# Substitutions in a minibinder against a DUF3303 protein

The target is a DUF3303 domain-containing protein from Actinomycetota.

Target sequence: MSTSFVHHCPWTARGAGIRLPKVLMPLFVAQHRHPPESCSAFLSESELLSRVSATAAARHGIGIEAEALIEVEHRLLLVVEAAEQETVEGFLGFLRQSGELEVLPASTVEEAVERLHVLDESKERGDE

Starting binder sequence: STYFEEMPREEGFRAYRALRARYGRRVEGLRLYLAGDKALLAADEEAARLVAEFFEEERRRRRQ

Modelled complex:
Amino acid sequence: MSTSFVHHCPWTARGAGIRLPKVLMPLFVAQHRHPPESCSAFLSESELLSRVSATAAARHGIGIEAEALIEVEHRLLLVVEAAEQETVEGFLGFLRQSGELEVLPASTVEEAVERLHVLDESKERGDE
Amino acid sequence: STYFEEMPREEGFRAYRALRARYGRRVEGLRLYLAGDKALLAADEEAARLVAEFFEEERRRRRQ
Repeated sequence: MSTSFVHHCPWTARGAGIRLPKVLMPLFVAQHRHPPESCSAFLSESELLSRVSATAAARHGIGIEAEALIEVEHRLLLVVEAAEQETVEGFLGFLRQSGELEVLPASTVEEAVERLHVLDESKERGDE
Repeated sequence: STYFEEMPREEGFRAYRALRARYGRRVEGLRLYLAGDKALLAADEEAARLVAEFFEEERRRRRQ
């Protein structure tokens, strides 16, 4: 009994529509920490998770790649894709009411390795 | 979404490579994200168990 809906393809309703190029959006890592004294004081865990849900993020143009609530460290961690950092800051800014929020540009290791691999291939070809 | 660990970039790269080499496809749900001077090692449920086993073994080895 495992029924899950995959919400990763929002444009399949009428056969993808127009042939738009798929543009990879930048990644960001967002971390929120609150003091132990403020634990759960702002929002319940369920309200917090609802506000940072995939559905809520999608309404702001944000894709959630990974999410973790680390209760013992009073920390919320998100890896998201968005057009720009300001989009992420706007979506998560409410978290500053109860703690700190840090948003940093990020990349996957696959992107970093692929960039190096392309450079290595260009270097090999350039040794002609 | 069941495992997240923040560490220095170099440590993250070493762990990521070691886990991939040791477990292969069994850690296909393992991801490494680079942000600033840090790395974030993330894993799905299956990979997370292997990641935990890996780091437990590392701790035991260091006690010798």

All structures and outcomes here come from computed predictions of the interface, not from measurements.

## The binder's second strand and first helix

How does the mutant Y16H+L32H+Y33R+L34K compare with the starting binder?

It is predicted to impair binding. Originally, binder L32 and L34 form backbone hydrogen bonds with target V109 and S107, while Y16 and L32 rest against V109. Y16 also hydrogen-bonds to target E110, and Y33 lies on L27, V79 and T108 while bonding to E65. The mutant cannot be placed reliably. Polar and charged groups probably suit this largely nonpolar patch poorly, though no single substitution can be blamed. The starting binder remains the working design.

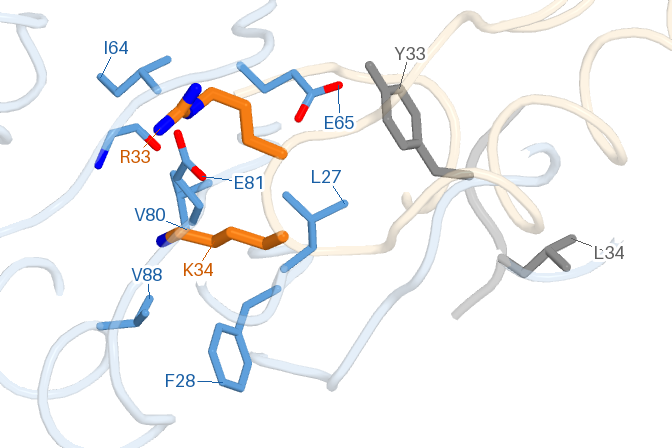
Y33R and L34K, overlaid on the earlier pose near target L27 and E65, with old side chains gray, new ones orange and target residues blue. These views use one predicted model apiece and draw its polar contacts as dashes; the text follows the consensus of the predictions, so the two can differ.

## The face of the target's sheet

What does L40F do on the binder's third strand?

It is expected to enhance affinity. Leucine here contacts V29 and L77 on the target's strands. Phenylalanine keeps both and extends to Q31, while binder A35 picks up target L104. The broader ring plausibly covers more of this hydrophobic surface. F40 joins the working design.

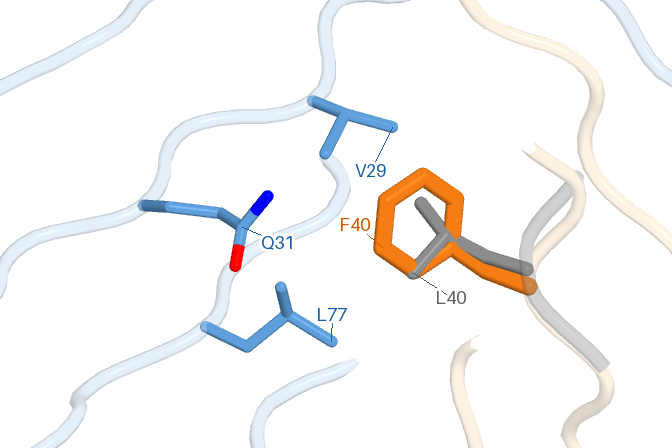
L40F beside target V29, Q31 and L77.

And F4L, on the first strand?

This mutant is predicted to strengthen binding and becomes the working design. Like the phenylalanine it replaces, L4 sits against target A66, A68, L77 and V79, and it adds E67, although binder A35 lets go of L104. A branched, flexible side chain may settle into this patch more closely than a rigid ring.

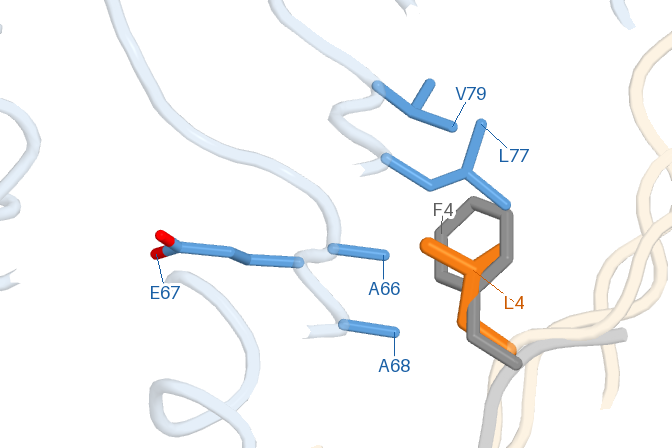
F4L at target A66, E67, A68, L77 and V79, with the old binder overlaid on the new pose.

What happens with F40K?

Binding is predicted to weaken sharply. The ring had covered target V29 and L77, and with lysine no dependable binding arrangement emerges. Burying a charged amine against these hydrocarbon side chains would be costly, which is the likely explanation. F40 stays.

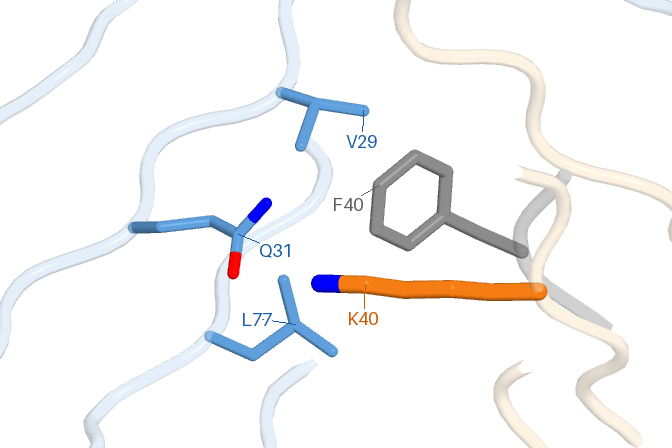
F40K overlaid on the earlier pose, near target V29, Q31 and L77.

How does F40Y fare at the same position?

It is predicted to be beneficial. Tyrosine preserves the packing on target V29 and L77 and adds a hydrogen bond to Q31. It seems suited to a spot where nonpolar surface meets a polar rim, offering a ring to one and a hydroxyl to the other. Y40 is carried forward.

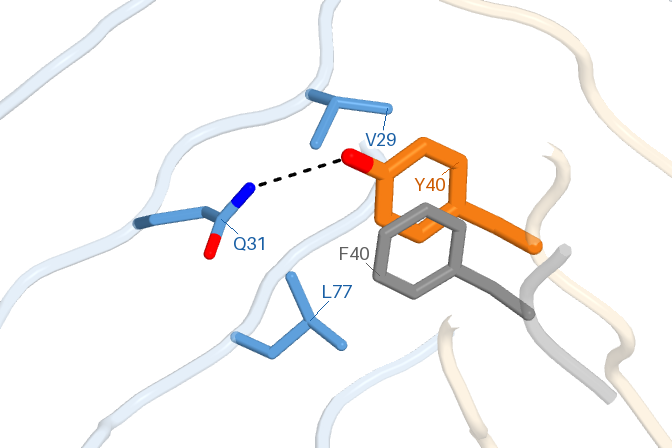
F40Y with target V29, Q31 and L77.

What comes of F13L+R17E+Y40L+F55L?

The combination is inferior by the score and is set aside. Binder L40 still meets target V29 and L77 but cannot hydrogen-bond to Q31. In the first helix, L13 loses the contact that F13 made with target V109. Positions 17 and 55 have no lasting target contact before or after. Returning to leucine at 40 undoes earlier gains and probably contributes, but this mutant does not separate the effects.

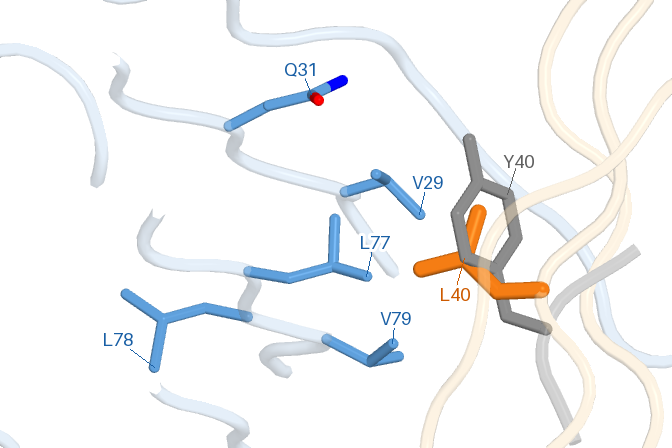
Y40L among target V29, Q31, L77 and V79.

What is the effect of L4I+R31L+Y40R+A42L?

It is expected to reduce affinity greatly. In the working design, L4 and Y40 cover the target's sheet around L77, R31 hydrogen-bonds to the backbone of target E65, and A42 grazes A66. The mutant has no trustworthy pose. Arginine at 40 recalls the charge problem suggested by lysine, though the altered shape at 4, the lost donor at 31 or the bulk at 42 could also matter. None is kept.

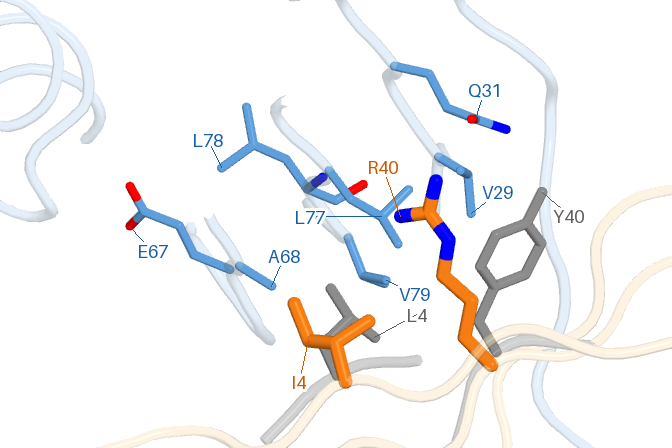
L4I and Y40R overlaid on the earlier pose, near target V29, Q31, A68, L77 and V79.

What about L4A alone?

It is predicted to be strongly deleterious. Leucine spans target A66, E67, A68, L77 and V79, whereas alanine only brushes A68 and L77. A methyl group apparently leaves too much of the patch unfilled, so being nonpolar is not enough. L4 is retained.

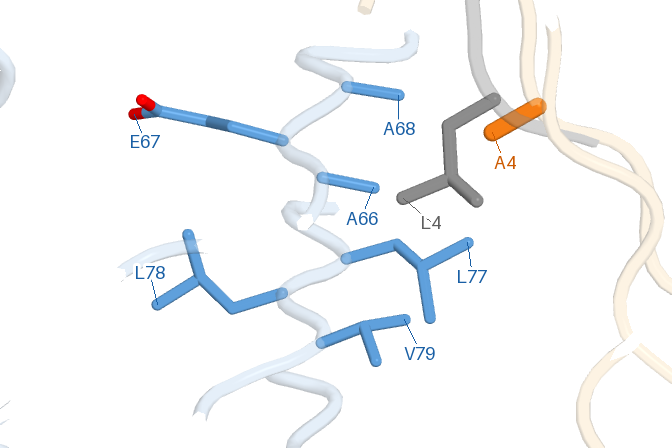
L4A facing target A66, E67, A68, L77 and V79.

## The sheet and its polar rim

How does R31K, on the binder's second strand, compare?

It is predicted to be neutral. Arginine's hydrogen bond to the backbone of target E65 gives way to a faint contact from lysine, and the bond between binder Y40 and target Q31 also disappears. Neither seems essential, perhaps because water competes for such polar partners. The working design keeps R31.

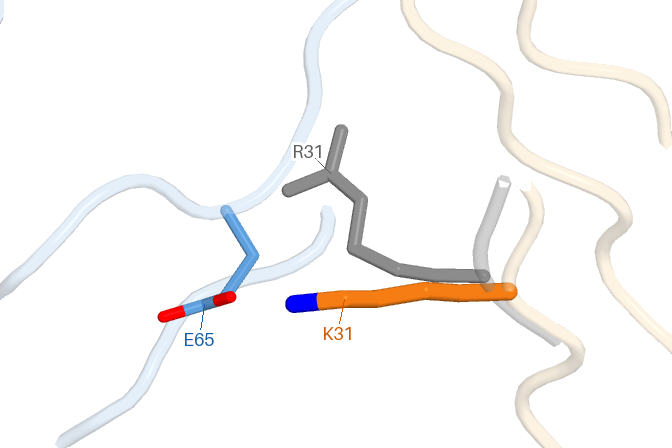
R31K next to target E65.

What follows from E6V+F13D?

The pair is predicted to impair binding severely. Binder E6 had a salt bridge with target R75 and a hydrogen bond to Q31, but valine hardly reaches R75. D13 gives up the contact of F13 with target V109. The binder also shifts, pulling Y16 off V109 and Y40 off L77. Removing a paired charge and adding one beside a nonpolar residue are both plausible causes, and neither substitution is adopted.

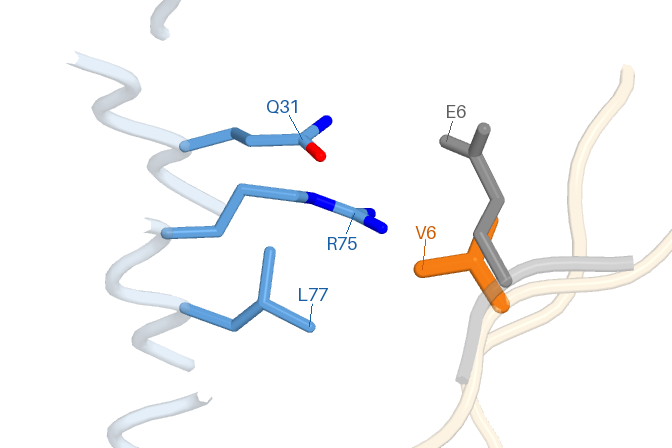
E6V near target Q31, R75 and L77.

Where does L4Y leave the design?

Binding is predicted to be much weaker. Tyrosine keeps target A68 and L77, reaches I70 and hydrogen-bonds to R75, but abandons A66, E67 and V79. Binder E6 also loses its bond to Q31. The long, polar-tipped ring appears to point away from the patch that leucine fills, and its new hydrogen bond does not make up the difference. L4 remains.

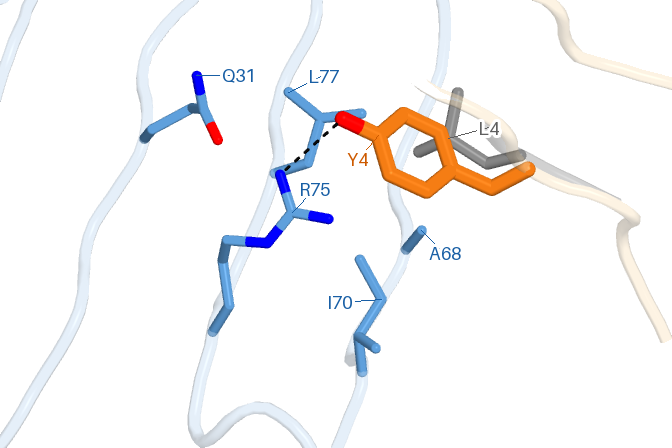
L4Y with target Q31, A68, I70, R75 and L77, the old binder overlaid on the new pose.

## The binder's helices, loops and strands

What does R17Q do in the first helix?

Predicted affinity is essentially unchanged. Neither arginine nor glutamine holds a consistent contact with the target, so this positive charge seems to contribute little. The working design stays as it is.

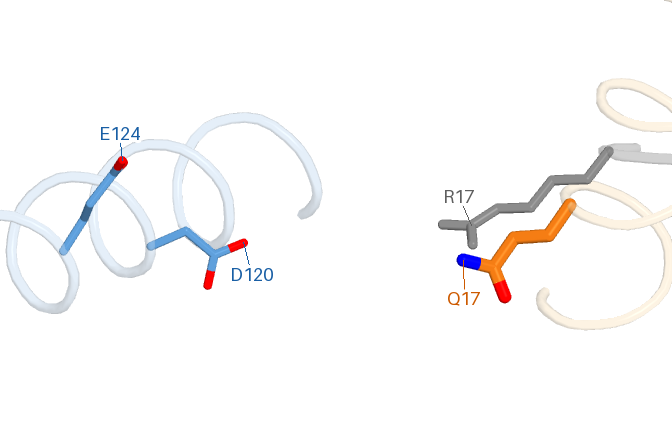
R17Q, shown with target D120 and E124.

How does L4F+G36P turn out?

It is expected to reduce affinity substantially and is dropped. F4 keeps most of leucine's partners but misses target A66. In a binder loop, G36 had skimmed target L104 and P105, and proline now presses on P105. Neighboring A35 trades target V29 and A106 for L104, Y33 gains packing on E65, and Y40 loses its bond to Q31. Proline may distort the end of the second strand, but phenylalanine at 4 was already less favored, so the blame cannot be divided.

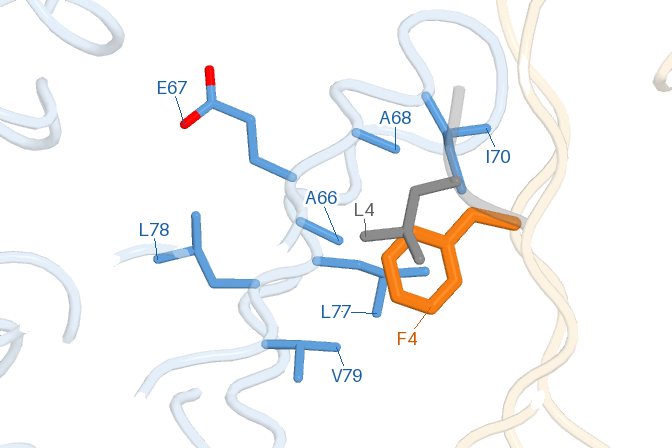
L4F beside target A66, E67, A68, L77 and V79.

What happens when R9L+F13L changes the first helix?

The pair is predicted to improve binding and enters the working design. Position 9 makes no persistent target contact as either residue, and L13 touches target V109 only lightly where F13 had packed against it. Meanwhile binder L34 gains contact with V109, and the Y40 bond to Q31 lapses. Repacking around V109 might help, though the contacts do not clearly explain the gain. F13L also appeared in an inferior mutant, so it cannot be credited alone.

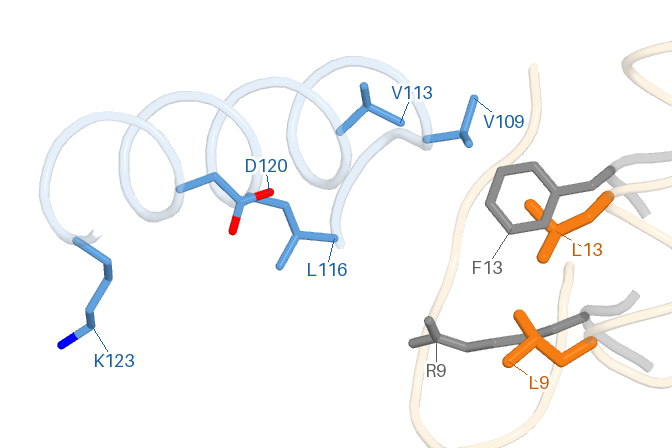
R9L and F13L, shown with target V109, V113, L116, D120 and K123.

What about E6D+A21R+L30V+F55V?

This mutant is superior by the score, and all its substitutions are carried forward. The shorter D6 keeps the salt bridge to target R75, gives up the bond to Q31 and rests against L77. Binder R31 regains its hydrogen bond to the E65 backbone. Positions 21, 30 and 55, in the helices and a loop, have no sustained target contact in either form. The gain could come from a closer fit at 6 or from changes within the binder's fold.

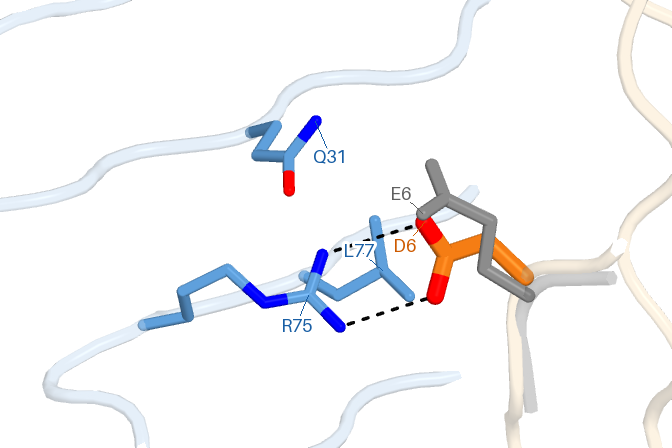
E6D with target Q31, R75 and L77.

What does A35R do on the second strand?

It is predicted to weaken binding drastically. Alanine tucks against target V29 and A106, right beside the backbone bond from binder L34 to S107. With arginine, no convincing complex is modelled. A long, charged side chain probably lacks room here and may push the paired backbones apart. A35 stays.

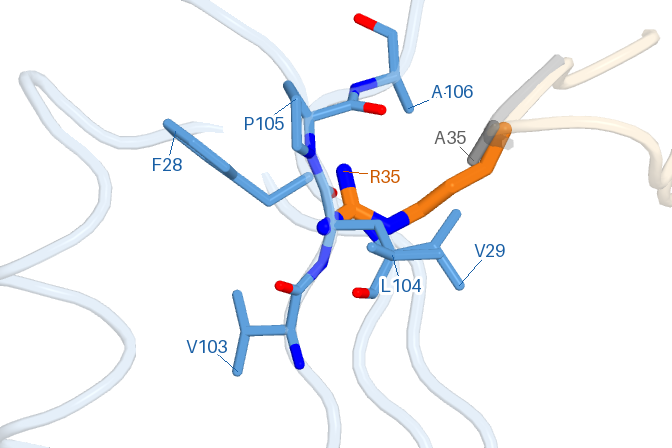
A35R overlaid on the earlier pose, near target V29, L104, P105 and A106.

## What this target wants from a binder

The best design carries F4L+E6D+R9L+F13L+A21R+L30V+L40Y+F55V. Its interface is modelled with confidence, and it is predicted to bind far better than the starting binder.

Final binder sequence: STYLEDMPLEEGLRAYRALRRRYGRRVEGVRLYLAGDKAYLAADEEAARLVAEFVEEERRRRRQ

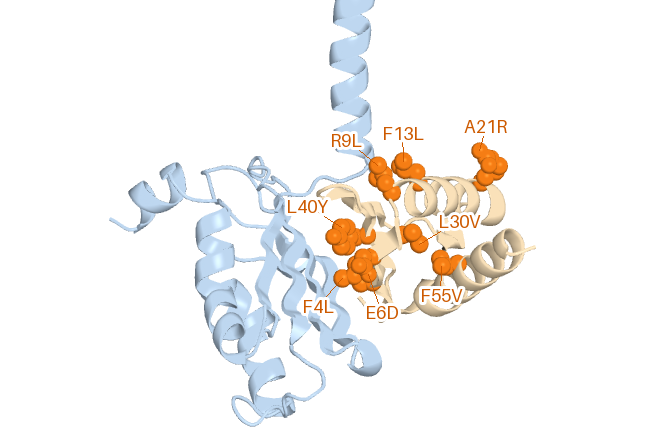
The final complex, with the target pale blue, the binder pale orange and side chains that differ from the start as orange spheres.

The predictions favor well-fitted hydrophobic cover for the target's sheet. Leucine is the best residue tried at binder position 4, over A66, A68, L77 and V79. Position 40 favors an aromatic ring over V29 and L77, preferably tyrosine, even though its hydrogen bond to Q31 comes and goes.

The favored designs also keep the backbone bonds from binder L32 and L34 to target V109 and S107, with Y33 on L27 and V79, Y16 against V109 and E110, and a small A35. They retain an acid at position 6 opposite target R75. Apart from A35, the evidence for these positions comes only from combined substitutions. Binder positions 17 and 31 tolerate the polar replacements tried singly.

The predictions argue against alanine or tyrosine at 4, positive charge at 40, a bulky charged residue at 35, and a wholesale polar replacement of the second strand's hydrophobic side chains.